# Tuning an antibody Fv against a PPC domain-containing protein from Bdellovibrionota

Target: MMQVQKGEKGWSVRLDIDEPLFGSLEKIAFENNWKSGFIWGLGALKNCELGFYHLHQKTYDRKMFKDEAELLALTGNLAMLEGKPFFHLHAVLGGSDFKCFGGHLFMADVAVTCELFFSEQNIPASRVDNPIIGLKHLDFCGIK

Starting Fv, numbered sequentially along each chain: VH: DVQLQESGPGLVKPSQSLSLTCTVTGYVPPSIIEYNWIRQFPGNKLEWMGYIEPEGAKQYNPSLKSRISITRDTSKNQFFLQLNSVTTEDTATYYCAIIFGKDQYWGQGTLVTVSA VL: DIVLTQSPTIMSVSPGEKVTLTCSASSSVDDSYMYWYQQKPGSSPKVWIYSTSMLASGVPARFSGSGSGTSYSLTISSMEAEDAASYFCLQRSNGKSTFGGGTKLELK

A model of the two together, with the target as the first chain:
Amino acid sequence: MMQVQKGEKGWSVRLDIDEPLFGSLEKIAFENNWKSGFIWGLGALKNCELGFYHLHQKTYDRKMFKDEAELLALTGNLAMLEGKPFFHLHAVLGGSDFKCFGGHLFMADVAVTCELFFSEQNIPASRVDNPIIGLKHLDFCGIK
Amino acid sequence: DVQLQESGPGLVKPSQSLSLTCTVTGYVPPSIIEYNWIRQFPGNKLEWMGYIEPEGAKQYNPSLKSRISITRDTSKNQFFLQLNSVTTEDTATYYCAIIFGKDQYWGQGTLVTVSA
Amino acid sequence: DIVLTQSPTIMSVSPGEKVTLTCSASSSVDDSYMYWYQQKPGSSPKVWIYSTSMLASGVPARFSGSGSGTSYSLTISSMEAEDAASYFCLQRSNGKSTFGGGTKLELK
């Protein structure tokens, strides 16, 4: 159902209606041995769970948006979290009223199509604890 | 097939700390969203205690916030509950649970009795 | 803090009868984060309904969920013996969950 193609400058991905965004990306990353890189794209999503991180509480506000929305921009990265590929994604969505909303993306399903480009990075990347912010942040092992 | 097992002391003295381990075995899903602790009191009332996310963000029940800590050891597929300054009112069956997509997986529960 | 109230604490129902369990919230809750759990003696709770109306995997079609705002319900179209259990509602608001007090559903 989905289509994945390697090109000269990265990978092109089309996810199809009703496919789970994160589960599909994780499957693709496993099958193609993706370990680090950048991802961006557009399309339409539904069942989006968005978050806003409160630094001083060290907690996320989370909200589910069930309805279909235009995916105006998806940006993110892939790095290793505890030995497994982990996609850190943010989204800007457009409602049927043409108002925009967005945040950290925890979950989504494809509402119509989701069209993505992945650029592999040639350096190792992982997520490691940062106690100041209370989250695991991006770290580039082996750079030093 | 995912399995969760709670372990720890079944008896804790008042004013001490309650510490439990949840061990996740079998096929561990790559997209676990939350690692939760829930307890059930005598009389069957359920209380959500808190969770930790894979990236480290946490949420705690406000009634427990001054006493609770949830942490993970990813190298062993384990997560932990610490509840400080316990009283007899903390006697309950303690459950661990994980959320994966739309599914939830719960342990069998472990009884912890707080008494002198 | 949002309080969920389930009354009565115990409900007895004859086989084949329609059952409606209610859950009332002290203030409006997000129906995307409304859950029902079933628990039988000696077992952990199991998610039964999520997002107000979505049946969890393996839940019989005789179950349904509905509601909005402060009023939510779980319905069994025709009571069967295996449905005798305790049922708990749960809501999540800003990442914090609260359970209702539960209703024990018994077969007459």
């Amino acid at each position: 159902m989905m289509q994945v193609q390697k090109g000269e400058k990265g990978w092109s991905v089309r996810l199809d209606i009703d496919e789970p965004l994160f589960g599909s990306l994780e499957k693709i990353a496993f099958e193609n041995n993706w370990k680090s890189g950048f991802i961006w794209g557009l399309g339409a999503l539904k069942n989006c769970e968005l978050g806003f991180y409160h630094l001083h509480q060290k907690t996320y506000d989370r909200k589910m948006f069930k309805d279909e929305a235009e995916l105006l921009a998806l940006t993110g990265n892939l790095a290793m979290l505890e030995g497994k590929p982990f996609f850190h994604l943010h989204a800007v969505l457009g409602g049927s009223d043409f108002k925009c909303f967005g945040g950290h993306l925890f979950m989504a399903d494809v509402a119509v199509t989701c069209e993505l480009f992945f650029s592999e990075q040639n350096i190792p990347a992982s997520r490691v604890d940062n106690p100041i912010i209370g989250l695991k942040h991006l770290d580039f092992c082996g750079i030093k | 097939d995912v399995q969760l097992q709670e372990s720890g002391p079944g008896l804790v003295k008042p004013s001490q700390s309650l510490s439990l381990t949840c061990t996740v075995t079998g096929y561990v899903p790559p997209s676990i969203i939350e690692y939760n602790w829930i307890r059930q009191f005598p009389g069957n009332k359920l209380e959500w205690m808190g969770y930790i996310e894979p990236e480290g963000a946490k949420q705690y029940n406000p009634s427990l916030k001054s006493r609770i800590s949830i942490t993970r050891d990813t190298s062993k597929n384990q997560f932990f509950l610490q509840l400080n300054s316990v009283t007899t009112e903390d006697t309950a069956t303690y459950y661990c649970a994980i959320i994966f997509g739309k599914d939830q997986y719960w342990g069998q529960g472990t009884l912890v009795t707080v008494s002198a | 803090d949002i309080v969920l109230t389930q009354s009565p604490t115990i409900m007895s129902v004859s086989p084949g009868e329609k059952v409606t369990l209610t859950c009332s919230a002290s203030s409006s809750v997000d129906d995307s984060y409304m859950y029902w759990y079933q628990q039988k003696p000696g077992s952990s709770p199991k998610v039964w309904i999520y997002s107000t109306s979505m049946l969890a995997s393996g839940v019989p079609a005789r179950f349904s969920g509905s509601g909005s705002g402060t009023s939510y319900s779980l319905t069994i179209s025709s009571m069967e013996a295996e449905d005798a259990a305790s049922y708990f509602c749960l809501q999540r608001s800003n990442g914090k969950s609260t359970f209702g007090g539960g209703t024990k559903l018994e077969l007459k």

Every structure and binding outcome here is computed, not measured.

## Trial 1: Heavy-chain Ala57Ser

Heavy-chain Ala57, in CDR-H2, rests against target Tyr60. Does Ala57Ser make a better binder?

Prediction: No, it is about the same, and the starting design remains the parent, the best so far. Serine keeps the Tyr60 contact, probably because it is nearly as small as alanine.

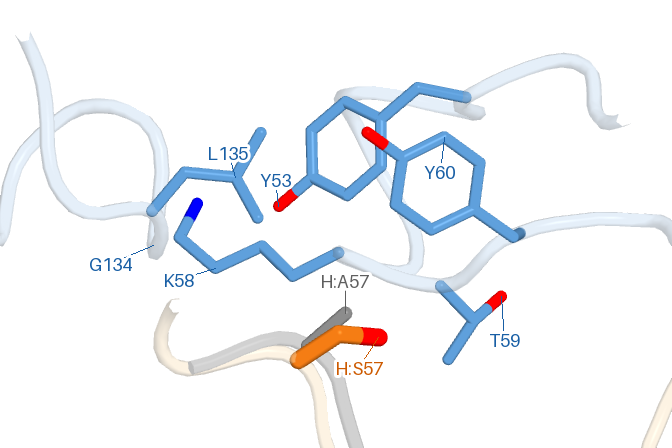
Heavy-chain Ala57Ser near target Tyr60, with the old side chain gray, the new one orange and target residues blue. The close-ups each come from a single predicted structure, whose polar contacts are dashed; the text goes by what most predictions agree on, which may be fewer bonds.

## Trial 2: Heavy-chain Tyr51Trp and light-chain Asp31Ser

Heavy-chain Tyr51 (CDR-H2) grazes target Arg62, while light-chain Asp31 (CDR-L1) forms a salt bridge with target Lys66. True or false: Tyr51Trp with Asp31Ser strengthens binding.

Prediction: False; binding gets far weaker, and both swaps are dropped. The complex cannot be modelled reliably, so contacts offer no explanation and neither swap can be singled out.

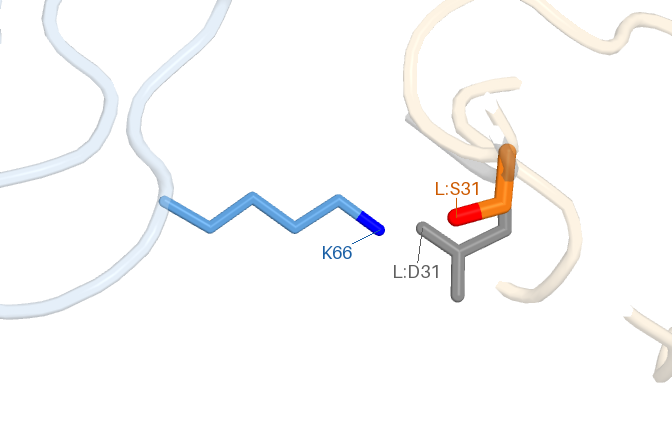
Light-chain Asp31Ser with target Lys66.

## Trial 3: Light-chain Ser32Leu

Light-chain Ser32, in CDR-L1, touches target Met64 and Lys66. If Ser32Leu were the only difference from the parent, would binding remain the same?

Prediction: Yes, roughly, so the parent stays. Leucine lies against target Asn47 and Met64. Heavy-chain Tyr51 gains a hydrogen bond to target Arg62, but heavy-chain Lys102 loses its salt bridge to target Asp109. Such gains and losses may cancel.

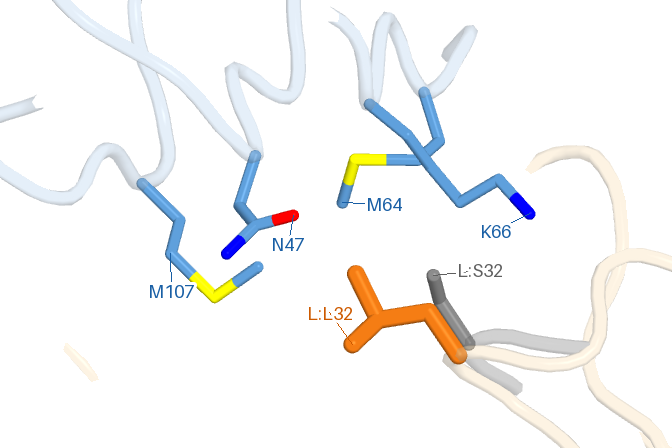
Light-chain Ser32Leu near target Asn47, Met64 and Lys66, with the old binder laid onto the new pose.

## Trial 4: Heavy-chain Ala57Trp and light-chain Asp31Glu

Heavy-chain Ala57 meets target Tyr60, and light-chain Asp31 pairs with target Lys66. Do Ala57Trp and Asp31Glu together improve the binder?

Prediction: No, it is far worse, and neither is kept. No trustworthy binding arrangement emerges. Glutamate preserves the charge, whereas tryptophan is much larger than the tolerated alanine or serine, so crowding is a plausible but untested cause.

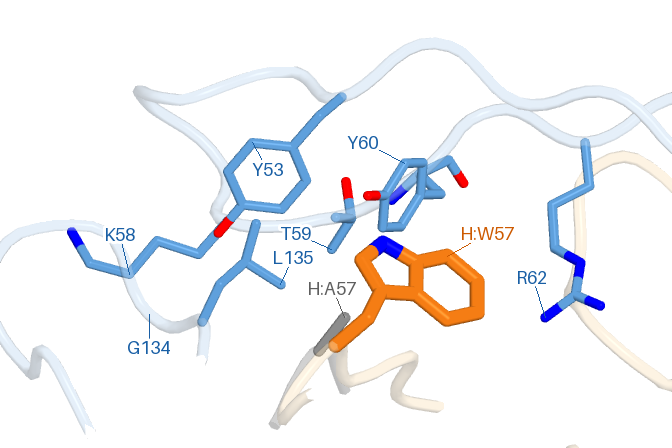
Heavy-chain Ala57Trp near target Tyr53, Tyr60 and Leu135.

## Trial 5: Heavy-chain Pro30Phe

Heavy-chain Pro30, in CDR-H1, only brushes target Glu26 and Lys84. True or false: Pro30Phe strengthens binding.

Prediction: True, binding improves greatly, and this becomes the parent. Phenylalanine nestles against target Leu81, Lys84 and Phe86, and its backbone hydrogen-bonds to target Glu26. Neighboring heavy-chain Ser31 gains contacts with target Phe22, Phe86 and the Phe87 backbone. The ring likely covers a greasy patch that proline left open, and removing proline also frees a backbone NH for bonding.

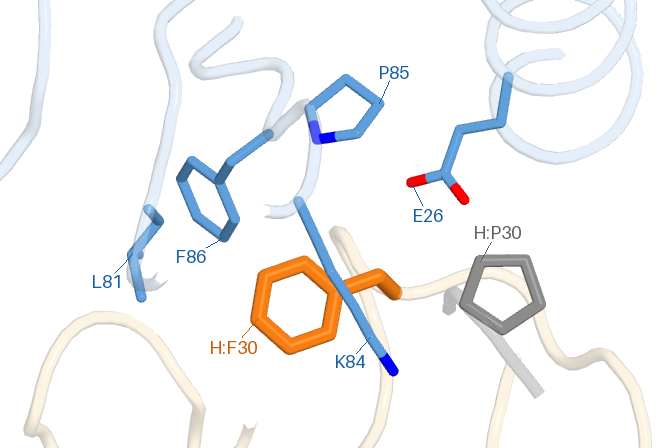
Heavy-chain Pro30Phe with target Glu26, Leu81, Lys84 and Phe86.

## Trial 6: Light-chain Asp31Pro

Light-chain Asp31 still bridges to target Lys66. With Asp31Pro as the only change, would binding remain the same?

Prediction: Yes, about the same, and the parent stays. Proline makes no lasting target contact, so the salt bridge appears dispensable. This casts suspicion on the tryptophans in trials 2 and 4, without proving them responsible.

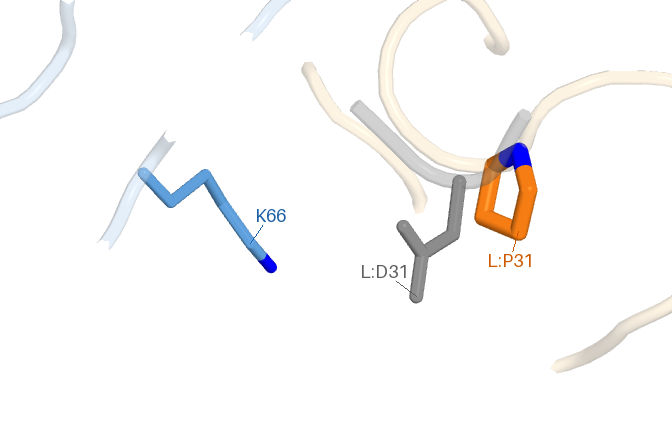
Light-chain Asp31Pro with target Lys66.

## Trial 7: Heavy-chain Pro29Thr and Lys102Tyr

Heavy-chain Pro29 (CDR-H1) skims target Gly23 and Glu26. In the current parent, heavy-chain Lys102 (CDR-H3) hardly reaches target Met107 and Asp109. Do Pro29Thr and Lys102Tyr make a better binder?

Prediction: Yes, they do, and both carry forward. Threonine touches target Phe22. Tyrosine packs against target Met107 and hydrogen-bonds to target Asn47 and Asp109. A ring tipped with a hydroxyl seems suited to this mixed surface, though this trial cannot divide the credit.

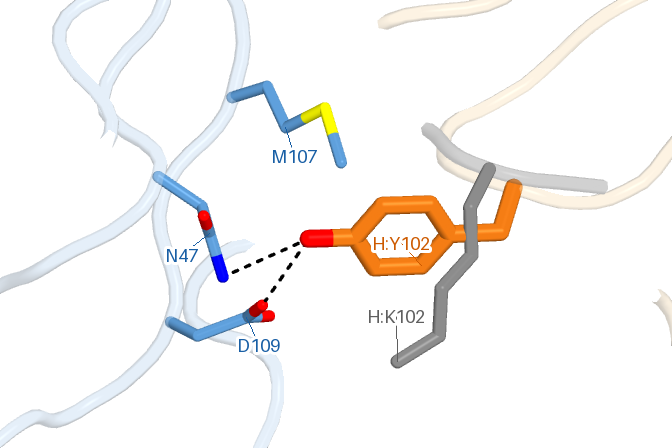
Heavy-chain Lys102Tyr with target Asn47, Met107 and Asp109.

## Trial 8: Heavy-chain Ile32Gln

Heavy-chain Ile32, in CDR-H1, leans on target Phe22. True or false: Ile32Gln strengthens binding.

Prediction: False; binding is essentially unchanged, and isoleucine stays. Glutamine retains the Phe22 contact and hydrogen-bonds to the backbone of target Phe106. Losses elsewhere, including the bond from heavy-chain Asn77 to target Lys84, may offset that gain.

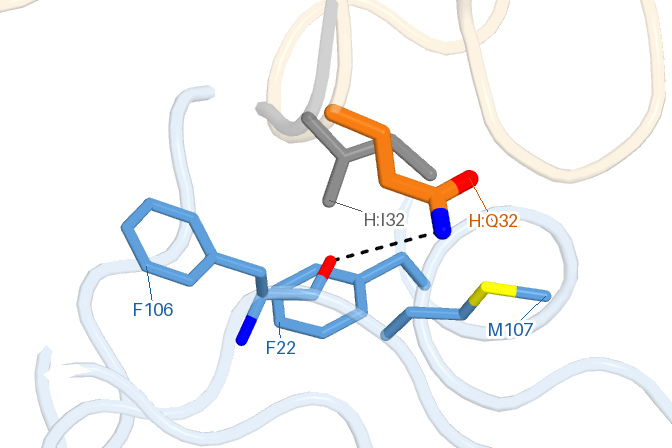
Heavy-chain Ile32Gln with target Phe22, Phe106 and Met107.

## Trial 9: Heavy-chain Thr29Pro and light-chain Ser93Asp

Heavy-chain Thr29 touches target Phe22, while light-chain Ser93 (CDR-L3) has no persistent target contact. After Thr29Pro and Ser93Asp, would binding remain the same?

Prediction: Yes, approximately, so the parent stays. The restored proline meets target Gly23, and the aspartate finds no steady partner. Unless the swaps offset each other, threonine contributes little, which points toward heavy-chain Tyr102 as the source of the gain in trial 7.

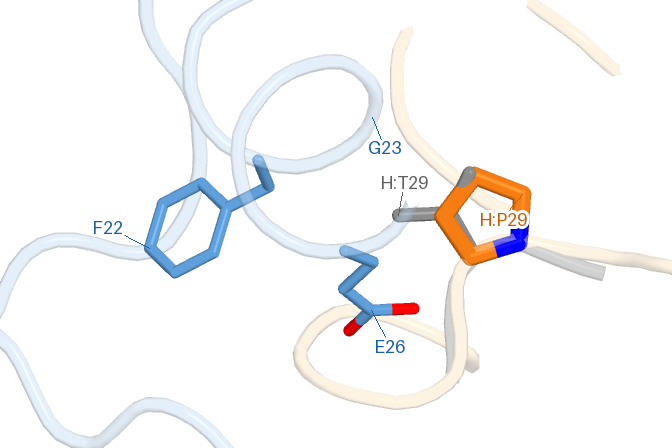
Heavy-chain Thr29Pro with target Phe22, Gly23 and Glu26.

## Trial 10: Heavy-chain Ile32Phe

Heavy-chain Ile32 sits against the ring of target Phe22. Does Ile32Phe make a better binder?

Prediction: No, a worse one, and the swap is dropped. Phenylalanine reaches target Phe22, Phe106 and Met107, but heavy-chain Ser31 stops packing against target Phe87, and heavy-chain Asn77 loses its bond to target Lys84. A rigid ring may unsettle its neighbors in a way that flexible glutamine can better compensate for.

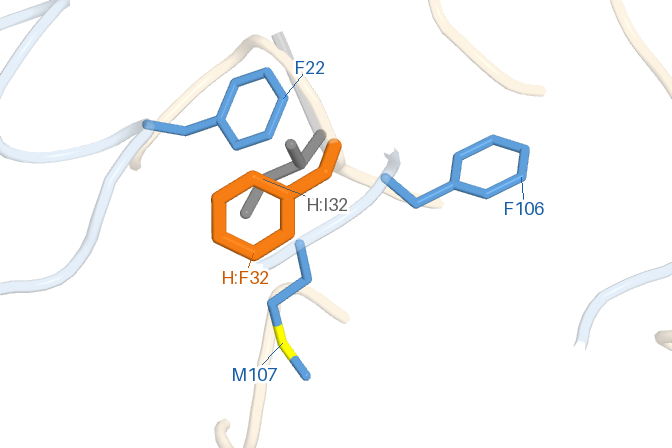
Heavy-chain Ile32Phe with target Phe22, Phe106 and Met107.

## Trial 11: Heavy-chain Glu34Asp

Heavy-chain Glu34, in CDR-H1, forms a salt bridge with target Arg62. True or false: Glu34Asp strengthens binding.

Prediction: True, binding improves, giving a new parent. Aspartate keeps the bridge, while heavy-chain Glu53 loses its own to Arg62. Heavy-chain Glu55 gains a hydrogen bond to target Tyr60, and the backbone of heavy-chain Thr74 bonds to target Glu82. The shorter acid may let the Fv settle more comfortably, though the contacts leave the cause uncertain.

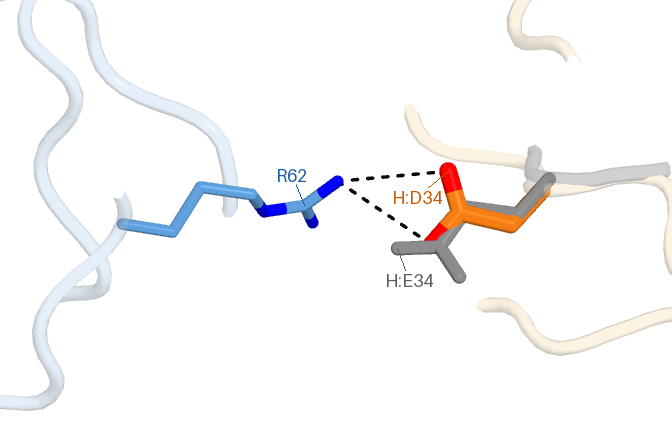
Heavy-chain Glu34Asp with target Arg62.

## Trial 12: Heavy-chain Ser31Ile and Glu55Met

Heavy-chain Ser31 touches target Phe22 and Phe86 and hydrogen-bonds to target Glu26 and the Phe87 backbone. Heavy-chain Glu55 (CDR-H2) touches Phe86, hydrogen-bonds to target Tyr60 and pairs backbone to backbone with target Lys136. With Ser31Ile and Glu55Met, would binding remain the same?

Prediction: No, it would decrease, so both are dropped. Isoleucine still touches Phe86, methionine packs against target Phe86, His88 and Arg127, and both keep the bonds made by their own backbones. Neither can replace the side-chain hydrogen bonds, however, and heavy-chain Phe30 loses target Leu81 and Phe86. These losses probably matter, though either swap could be responsible.

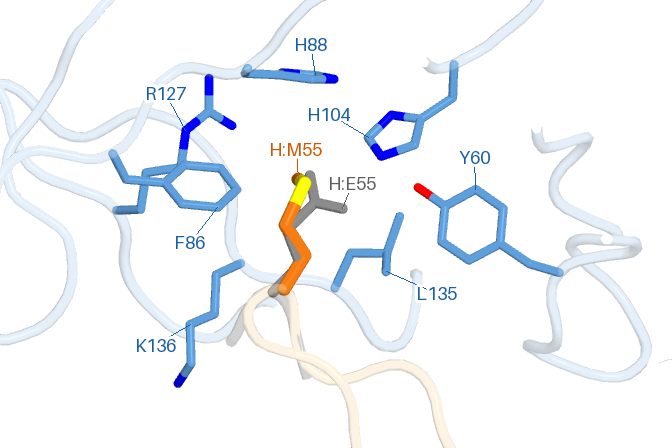
Heavy-chain Glu55Met with target Tyr60, Phe86, His88, Arg127 and Lys136.

## Trial 13: Heavy-chain Tyr27Asp

Heavy-chain Tyr27, in CDR-H1, lightly brushes target Gly23, Glu26 and Lys27. Does Tyr27Asp improve the binder?

Prediction: No, it is worse, and tyrosine stays. Aspartate makes no steady target contact, and heavy-chain Tyr102 loses its hydrogen bond to target Asp109. The ring may support the loop's shape, or an acid may be unwelcome near Glu26; the contacts do not settle it.

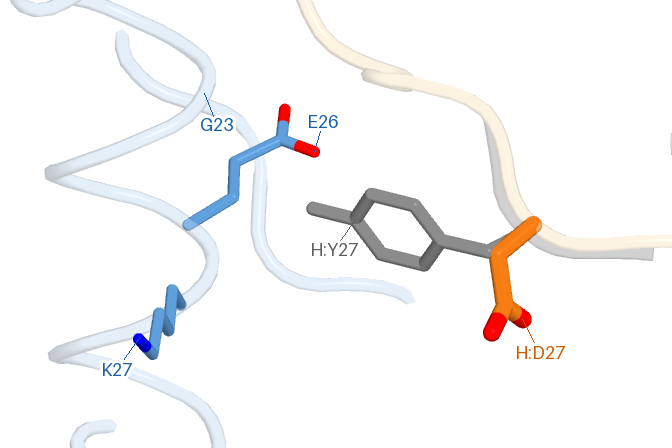
Heavy-chain Tyr27Asp with target Gly23, Glu26 and Lys27.

## Trial 14: Heavy-chain Tyr102Lys

Heavy-chain Tyr102 hydrogen-bonds to target Asn47 and Asp109 and lies against target Met107. True or false: Tyr102Lys strengthens binding.

Prediction: False; binding gets weaker, and tyrosine is retained. Lysine holds no steady contact, despite the nearby negative charge. This isolated reversal supports the idea that tyrosine's packing and hydrogen bonds suit the site better than a flexible positive side chain.

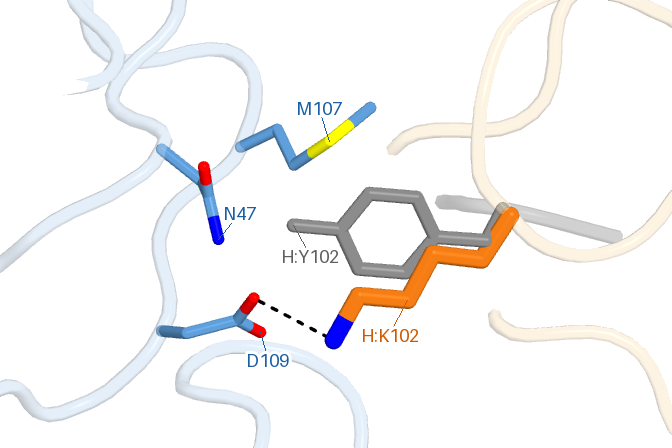
Heavy-chain Tyr102Lys with target Asn47, Met107 and Asp109.

## Trial 15: Heavy-chain Ile32Trp

Heavy-chain Ile32 now touches target Phe22 and Phe106. If Ile32Trp were the only change, would binding remain the same?

Prediction: No, it would decrease, and the parent stays. Tryptophan adds contacts with target Phe86 and His104 and a hydrogen bond to the target Phe87 backbone. However, heavy-chain Phe30 comes away from target Leu81 and Lys84. As with phenylalanine, a bulky ring here seems to gain contacts at its neighbors' expense.

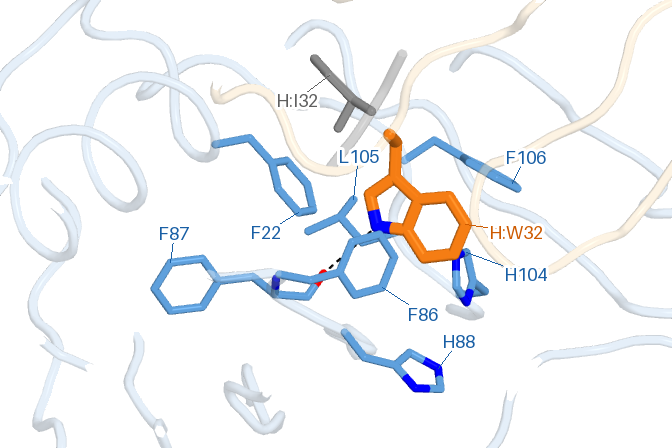
Heavy-chain Ile32Trp with target Phe22, Phe86, Phe87, His104 and Phe106.

## Trial 16: Heavy-chain Gly101Leu

Heavy-chain Gly101, in CDR-H3, just grazes target Met107. Does Gly101Leu make a better binder?

Prediction: No, a worse one, and glycine stays. Leucine packs against target Asn47, Met64 and Met107, but adjacent heavy-chain Tyr102 loses its hydrogen bond to Asn47. Glycine may provide the room or flexibility that the tyrosine needs.

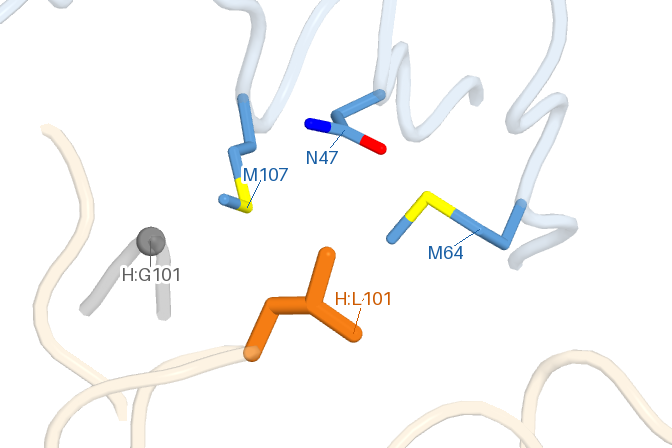
Heavy-chain Gly101Leu with target Asn47, Met64 and Met107, with the old binder laid onto the new pose.

## What this target wants from a binder

The best design comes from trial 11 and carries heavy-chain Pro29Thr, Pro30Phe, Glu34Asp and Lys102Tyr. It is predicted to bind far better than the start, with a confidently modelled interface.

Final Fv: VH: DVQLQESGPGLVKPSQSLSLTCTVTGYVTFSIIDYNWIRQFPGNKLEWMGYIEPEGAKQYNPSLKSRISITRDTSKNQFFLQLNSVTTEDTATYYCAIIFGYDQYWGQGTLVTVSA VL: DIVLTQSPTIMSVSPGEKVTLTCSASSSVDDSYMYWYQQKPGSSPKVWIYSTSMLASGVPARFSGSGSGTSYSLTISSMEAEDAASYFCLQRSNGKSTFGGGTKLELK

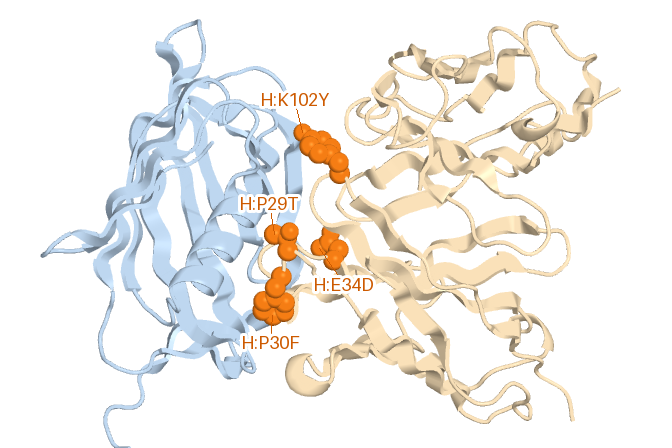
The final complex, with the target pale blue, the binder pale orange and side chains that differ from the start as orange spheres.

The predictions favor phenylalanine at heavy-chain 30 against target Leu81, Lys84 and Phe86, the largest gain. They also favor a short acid at heavy-chain 34 facing target Arg62, and tyrosine at heavy-chain 102 spanning target Asn47, Met107 and Asp109. Heavy-chain Ser31 and Glu55 appear worth keeping polar, though they were only changed together. Light-chain Tyr33, against target Glu49, Lys63 and Met64, and heavy-chain framework residues Arg72, Thr74 and Asn77, along target Glu82 and Lys84, also carry the modelled interface but are untested.

In the heavy chain, the predictions argue against aromatic rings at 32, leucine at 101, aspartate at 27 and, less certainly, tryptophan at 51 or 57. Light-chain 31 and 32 each tolerate a swap without gain. Overall, added bulk is favored where it fills an open patch and leaves neighboring contacts in place.